Engineer: The target is a DUF1788 domain-containing protein from Fusobacteriaceae.

Target sequence: MVKIMKDRFKELIKKIKSDEFYNNRGLANEVPFYIFDYNPKYELEIRDFVKNKLLPSLEDNERLKAVEIDIFELLLESMRNDNILDMAFEIEEKKGAKFLYEKLKKSFNTEIIMKYISQKTKEQNFLILTGVGKIFPIVRTHTILNNLQNIFDHTKVLLFFPGEYTSTDLRLFGFEDNNYYRAFKI

Starting minibinder sequence: MEKKFYLELVIVIESFIADAPGLSEEDFELALAIIRANISQILDKFKKSLSSAEIKKILKKVVDDAVKRLKKMPGRGEEAAKRLKEIADDFLSQ

Folding the sequences together gives this model.
């Protein structure tokens, strides 16, 4: 298992650096969206790989300008920028942690998250999305991918998913997001 | 800084409370791996901003509340409480 993951990491970096990946070969009219699925028991190894191997390997790349976005950090940033963080603490103190969590689930605004993603990718052509394990079930991954299709033409997206991707379904914790979308398993 | 640390812990632990008791045995072990990783990363994020004593006090407070709530839940609630307590105790002993 650990050897298999190390091999997947090496093949990922090799593929990302290839001419075929940069030139969108084999995509026809599909978007350049990719999912790296993994067993959640490797969550710490995945986070270490992204931070200490993947991102550094792309720093000197002349044609792929990558940015990593942790979706959990986006949630926190949206709370700070709208002064919602102080309000969230006040709500938790007065009504408890469960009430705060349920309010976050109801008030999650995809348009705002897409706006932050778009702003952070203005100068980049390769988006690496992480943090799904920190925000599930507040944010459903299929919702993010479906909305990204509406705002990106040529930006490549690589999402790290702590579950299984069957090319039509994302599966985590026995939940299946049965919406069809056109991401490639990598 | 204490408030931000507290809130980040609350968010990831509430996610665990919401999901874990209703999971199958296999998915339950995966949820445990995720909450362990989430707590570890949040602790690392605040190591330079908070003392070890402040971190341990807040972690214990959030986990103790979660354990009490999990024990009352059906399904794997009692098991989730036990396993979350074990994860937290590992960090508190460091």
């Amino acid at each position: 298992m650990v050897k298999i993951m190390k091999d997947r990491f090496k093949e990922l970096i090799k593929k990302i650096k290839s001419d075929e990946f940069y030139n969108n070969r084999g995509l026809a009219n599909e978007v350049p969206f990719y999912i790296f699925d993994y067993n959640p028991k490797y969550e710490l190894e995945i986070r270490d790989f992204v931070k200490n191997k993947l991102l550094p390997s792309l720093e000197d790349n002349e044609r792929l300008k990558a940015v990593e976005i942790d979706i959990f950090e986006l949630l926190l940033e949206s709370m700070r920028n709208d002064n919602i963080l102080d309000m969230a603490f006040e709500i938790e103190e007065k009504k408890g942690a469960k009430f705060l969590y349920e309010k976050l689930k109801k008030s999650f605004n995809t348009e705002i998250i897409m706006k932050y993603i778009s702003q952070k990718t203005k100068e980049q052509n390769f988006l690496i999305l992480t943090g799904v394990g920190k925000i599930f079930p507040i944010v459903r991954t299929h919702t993010i991918l479906n909305n990204l299709q509406n705002i990106f033409d040529h930006t490549k997206v690589l999402l790290f998913f702590p579950g299984e991707y069957t090319s039509t379904d994302l599966r985590l914790f026995g939940f299946e997001d049965n919406n069809y979308y056109r991401a490639f398993k990598i | 800084m204490e408030k931000k640390f507290y809130l980040e812990l609350v968010i990831v632990i509430e996610s665990f409370i919401a999901d874990a008791p209703g999971l199958s045995e296999e998915d339950f072990e995966l949820a445990l791996a995720i909450i362990r990783a989430n707590i570890s990363q949040i602790l690392d994020k605040f190591k330079k901003s908070l003392s070890s004593a402040e971190i341990k006090k807040i972690l214990k407070k959030v986990v103790d509340d979660a354990v009490k709530r999990l024990k009352k839940m059906p399904g794997r609630g009692e098991e989730a409480a036990k396993r979350l307590k074990e994860i937290a105790d590992d960090f508190l002993s460091q």

Analyst: All structures and binding effects discussed here are computed predictions, not measurements.

Engineer: What does Y6L+S15N do in the binder's first helix?

Analyst: Predicted affinity rises. L6 gives up the tyrosine's hydrogen bond to target E92, but still lies against F89 and E92 and adds A88. N15 keeps the serine's hydrogen bond to target Y101 and also bonds to the backbone of K134, F136 and I138. An amide can both donate and accept hydrogen bonds, which plausibly suits exposed backbone, though neither mutation can be credited alone. Both enter the parent sequence.

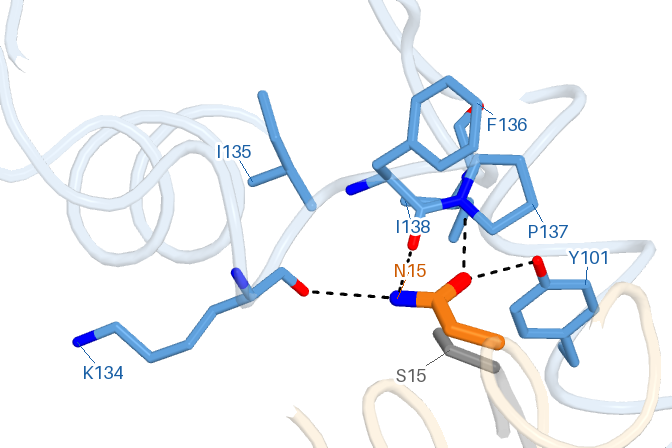
S15N near target Y101 and K134 through I138, with the old side chain gray, the new one orange and target residues blue. Each close-up shows one of several predicted models, with close polar atoms joined by dashes; the text goes by what most predictions agree on, which may be fewer bonds.

Engineer: And E8Y, in the same helix?

Analyst: It is predicted to diminish binding. Binder E8 rests on target F72 and L76, close to the like-charged E73. Tyrosine keeps those contacts and hydrogen bonds to E73, but binder N15 loses its packing against target F136. The bulky ring may shift how the helix sits. E8 stays.

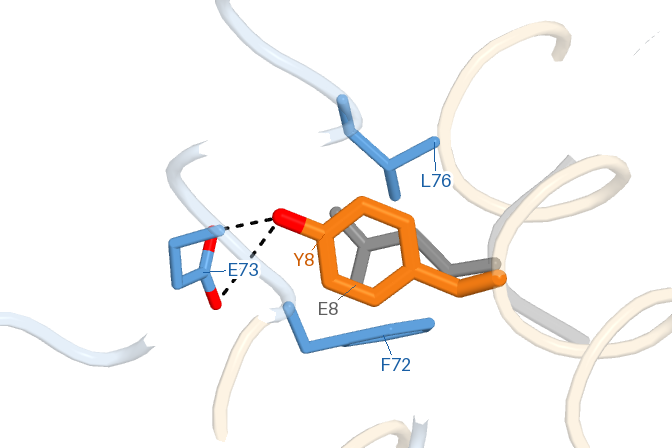
E8Y beside target F72, E73 and L76.

Engineer: How does D19I, further along helix 1, fare?

Analyst: The calculation favors it. Both side chains touch target F136, P137 and F173. That patch is nonpolar, so isoleucine probably covers it without the cost of stripping water from a charge. I19 joins the parent sequence.

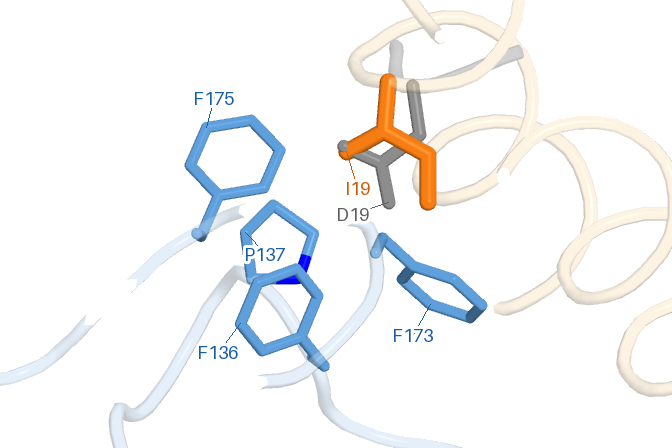
D19I with target F136, P137, F173 and F175.

Engineer: What about N15M+K61H, in helices 1 and 3?

Analyst: Predicted affinity falls. Methionine loses the hydrogen bonds to target Y101 and the nearby backbone, touching only F136. H61 trades a salt bridge with target E92 for a hydrogen bond and packing. The lost asparagine bonds are a plausible cause, but this design cannot separate the mutations. Neither is kept.

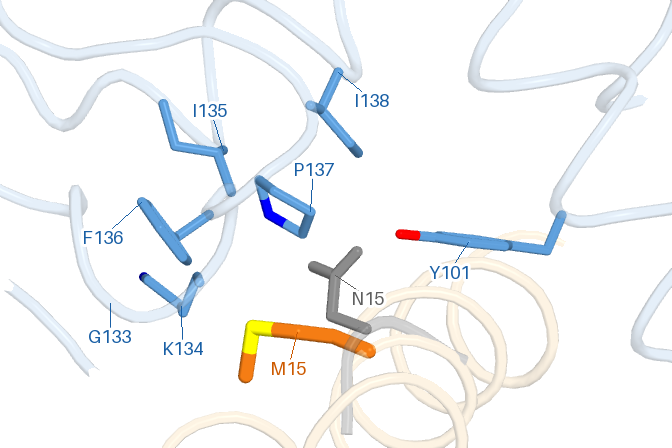
N15M with target Y101 and G133 through I138.

Engineer: What happens with K4R+A33S, in helices 1 and 2?

Analyst: Predicted affinity is about the same. Binder K4 only grazes target L76 and L85, whereas arginine lies against L76 and forms a salt bridge with E73. Binder position 33 stays at the fringe of target P40 and K41. The new charge pair brings no evident net benefit, and the parent sequence stands.

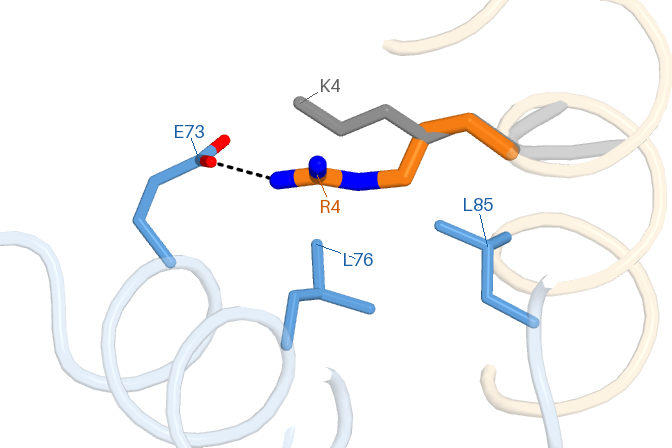
K4R near target E73, L76 and L85.

Engineer: And I19A?

Analyst: That design is inferior by the score. Alanine reaches target F173 but not F136 or P137, and binder L30 also loses F173. This suggests that the patch needs a side chain large enough to cover it, as well as a nonpolar one. I19 is retained.

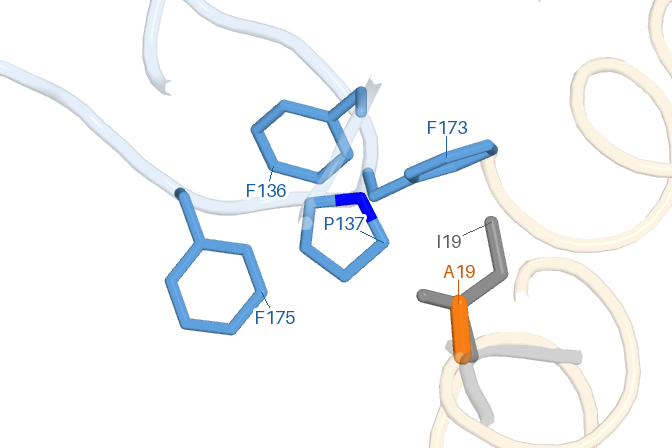
I19A alongside target F136, P137, F173 and F175.

Engineer: What does R69Y do in helix 3?

Analyst: It leaves predicted binding essentially unchanged. Arginine lies against target K98, while tyrosine hardly reaches it, so this contact seems to contribute little. The parent sequence keeps R69.

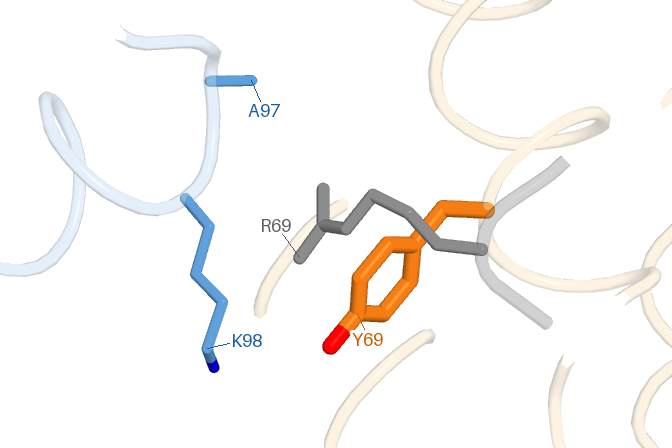
R69Y near target A97 and K98.

Engineer: How about N15Y?

Analyst: Predicted affinity is far lower. The ring contacts target F136, P137 and F173, but the hydrogen bonds to Y101 and the backbone of K134 and F136 disappear. Binder I19 also loses target P137, and binder V12 loses target F72. Tyrosine probably both removes a well-fitted polar network and crowds its neighbors. N15 stays.

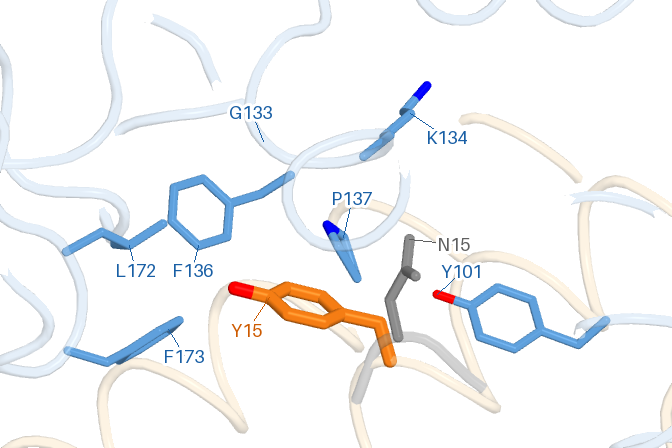
N15Y among target Y101, K134, F136, P137 and F173.

Engineer: And E2L, at the start of helix 1?

Analyst: The calculation has no real preference. Either side chain rests against target F89, and making this edge contact more hydrophobic adds no new partner. E2 remains.

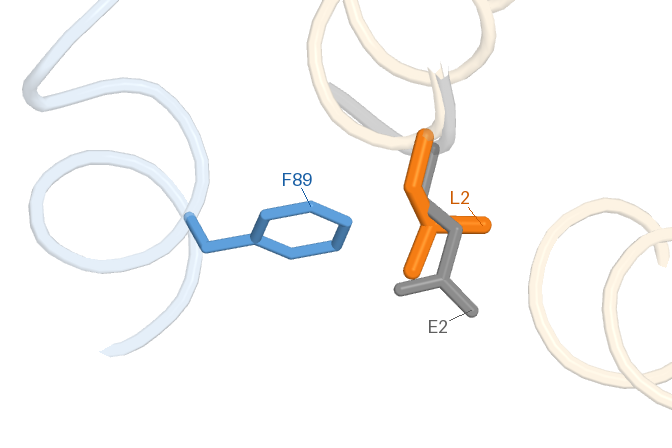
E2L beside target F89.

Engineer: What comes of A31I, in helix 2?

Analyst: Predicted affinity holds steady. Alanine already touches target F173, and the larger isoleucine reaches nothing further. The mutation is not carried forward.

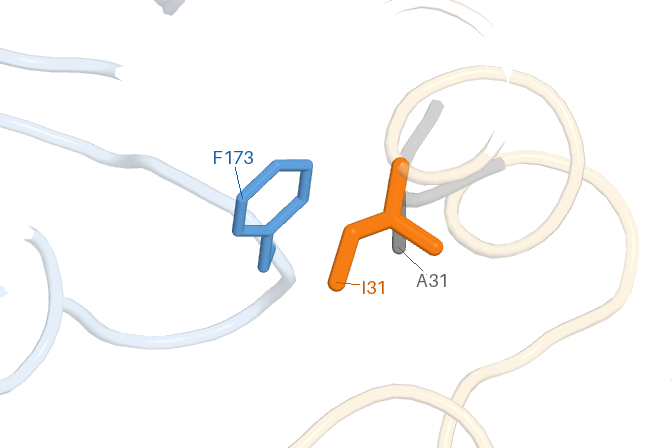
A31I next to target F173.

Engineer: How does E14Q compare, back in helix 1?

Analyst: It is about level with the parent sequence by the score. Glutamine keeps the contacts with target A97 and Y101 and loses the one with K98. The negative charge appears dispensable, but E14 is left in place.

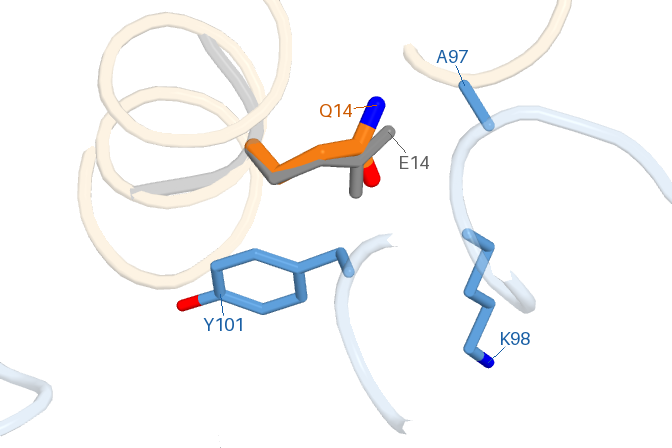
E14Q with target A97, K98 and Y101.

Engineer: And L7M, on that helix too?

Analyst: Predicted binding hardly moves. Leucine sits among target L85, A88, L100 and L104, while methionine touches only L85 and L104. This nonpolar pocket seems to accept either hydrophobic shape. L7 stays.

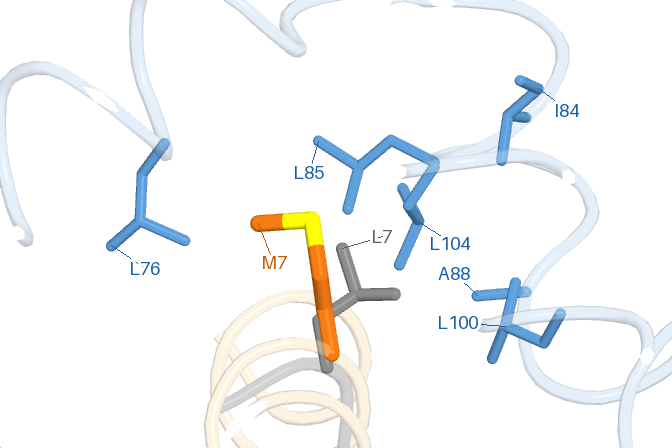
L7M among target L85, A88, L100 and L104.

Engineer: What about its neighbor, with E8A?

Analyst: The calculation neither favors nor disfavors it. Alanine still touches target F72 and L76, and the like-charge pairing with E73 is gone. Since tyrosine also removes that charge without benefit, the repulsion is probably not a major cost. The parent sequence keeps E8.

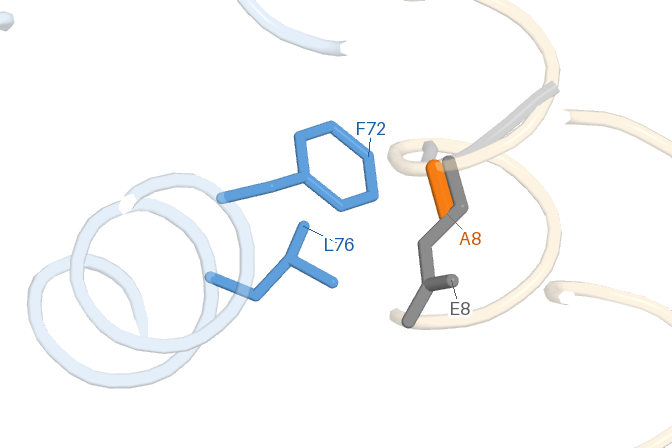
E8A beside target F72 and L76.

Engineer: What does K3P do near the binder's N terminus?

Analyst: Predicted affinity is roughly unchanged. Proline keeps target F89 but loses the lysine's contacts with L85 and D86, including a hydrogen bond to the D86 backbone. Proline is often tolerated in a helix's first turn, which may apply here. It is not adopted.

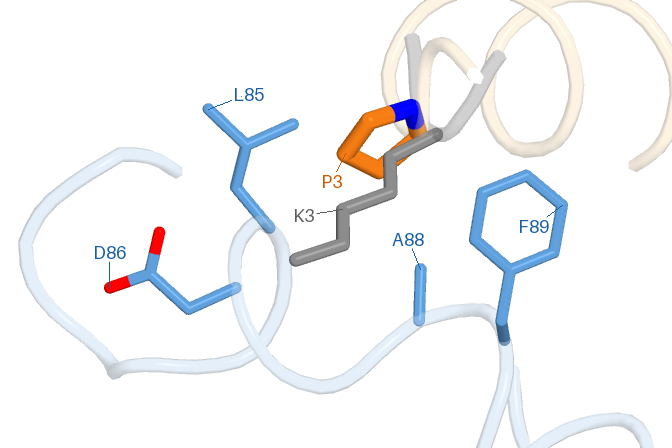
K3P with target L85, D86, A88 and F89.

Engineer: And K61S?

Analyst: The design is comparable by the score. Serine scarcely reaches target E92, so the lysine's salt bridge is lost at no apparent cost. That points toward N15M as the trouble in N15M+K61H, although histidine could carry a penalty of its own. K61 remains.

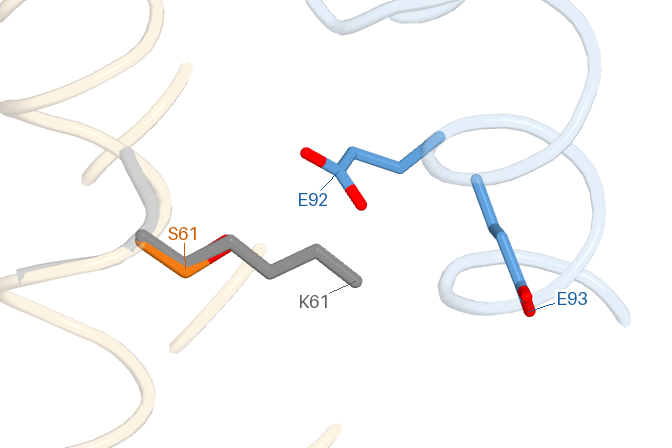
K61S near target E92 and E93.

Engineer: How does I34Q, in helix 2, turn out?

Analyst: It is predicted to boost binding. Isoleucine lies against target P40, E43, G133 and F173. Glutamine keeps P40, G133 and F173, adds P162 and hydrogen bonds to E43. Its methylene groups and amide tip plausibly suit a site that mixes nonpolar surface with a carboxylate. Elsewhere, binder I19 gains target F175, while binder N38 loses a hydrogen bond to target R47. Q34 enters the parent sequence.

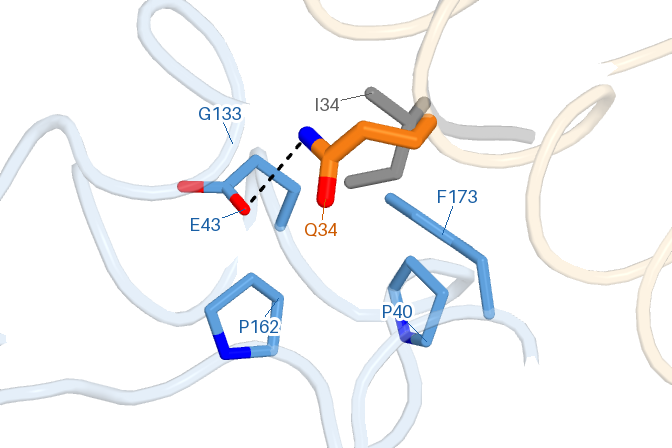
I34Q among target P40, E43, G133, P162 and F173.

Engineer: Which design is best overall?

Analyst: The one carrying Y6L+S15N+D19I+I34Q. Its predicted affinity is far higher than the starting sequence's, and its interface is modelled with confidence.

Final sequence: MEKKFLLELVIVIENFIAIAPGLSEEDFELALAQIRANISQILDKFKKSLSSAEIKKILKKVVDDAVKRLKKMPGRGEEAAKRLKEIADDFLSQ

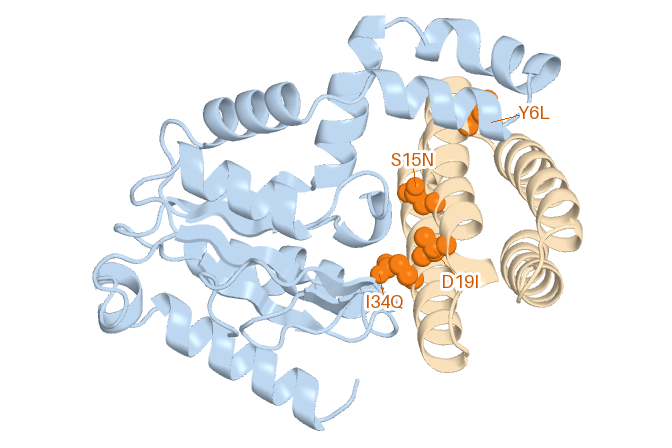
The whole final complex, with the target pale blue, the binder pale orange and the side chains that differ from the start as orange spheres.

Engineer: So what does this target want from a binder?

Analyst: The predictions favor matched chemistry at binder positions 15, 19 and 34. At 15 they favor asparagine, a compact amide that hydrogen bonds to target Y101 and the backbone of K134 and F136. At 19 they favor a sizable hydrophobic side chain, such as isoleucine, over target F136, P137 and F173. At 34 they favor glutamine, which packs while bonding to target E43.

Around these, binder L6, L7, V10 and I11 cover a nonpolar face that includes target F72, L85, F89, A97 and L104, though L6 is never assessed alone and V10 and I11 are never varied. Binder L23, L30 and A31 gather around target F173. The substitutions at binder positions 2, 3, 7, 14, 31 and 69 make little predicted difference, as do E8A, K61S and K4R+A33S, so adjusting peripheral charges seems to offer little. The calculation disfavors tyrosine at 15 most strongly, and probably methionine there too, along with aspartate or alanine at 19 and tyrosine at 8.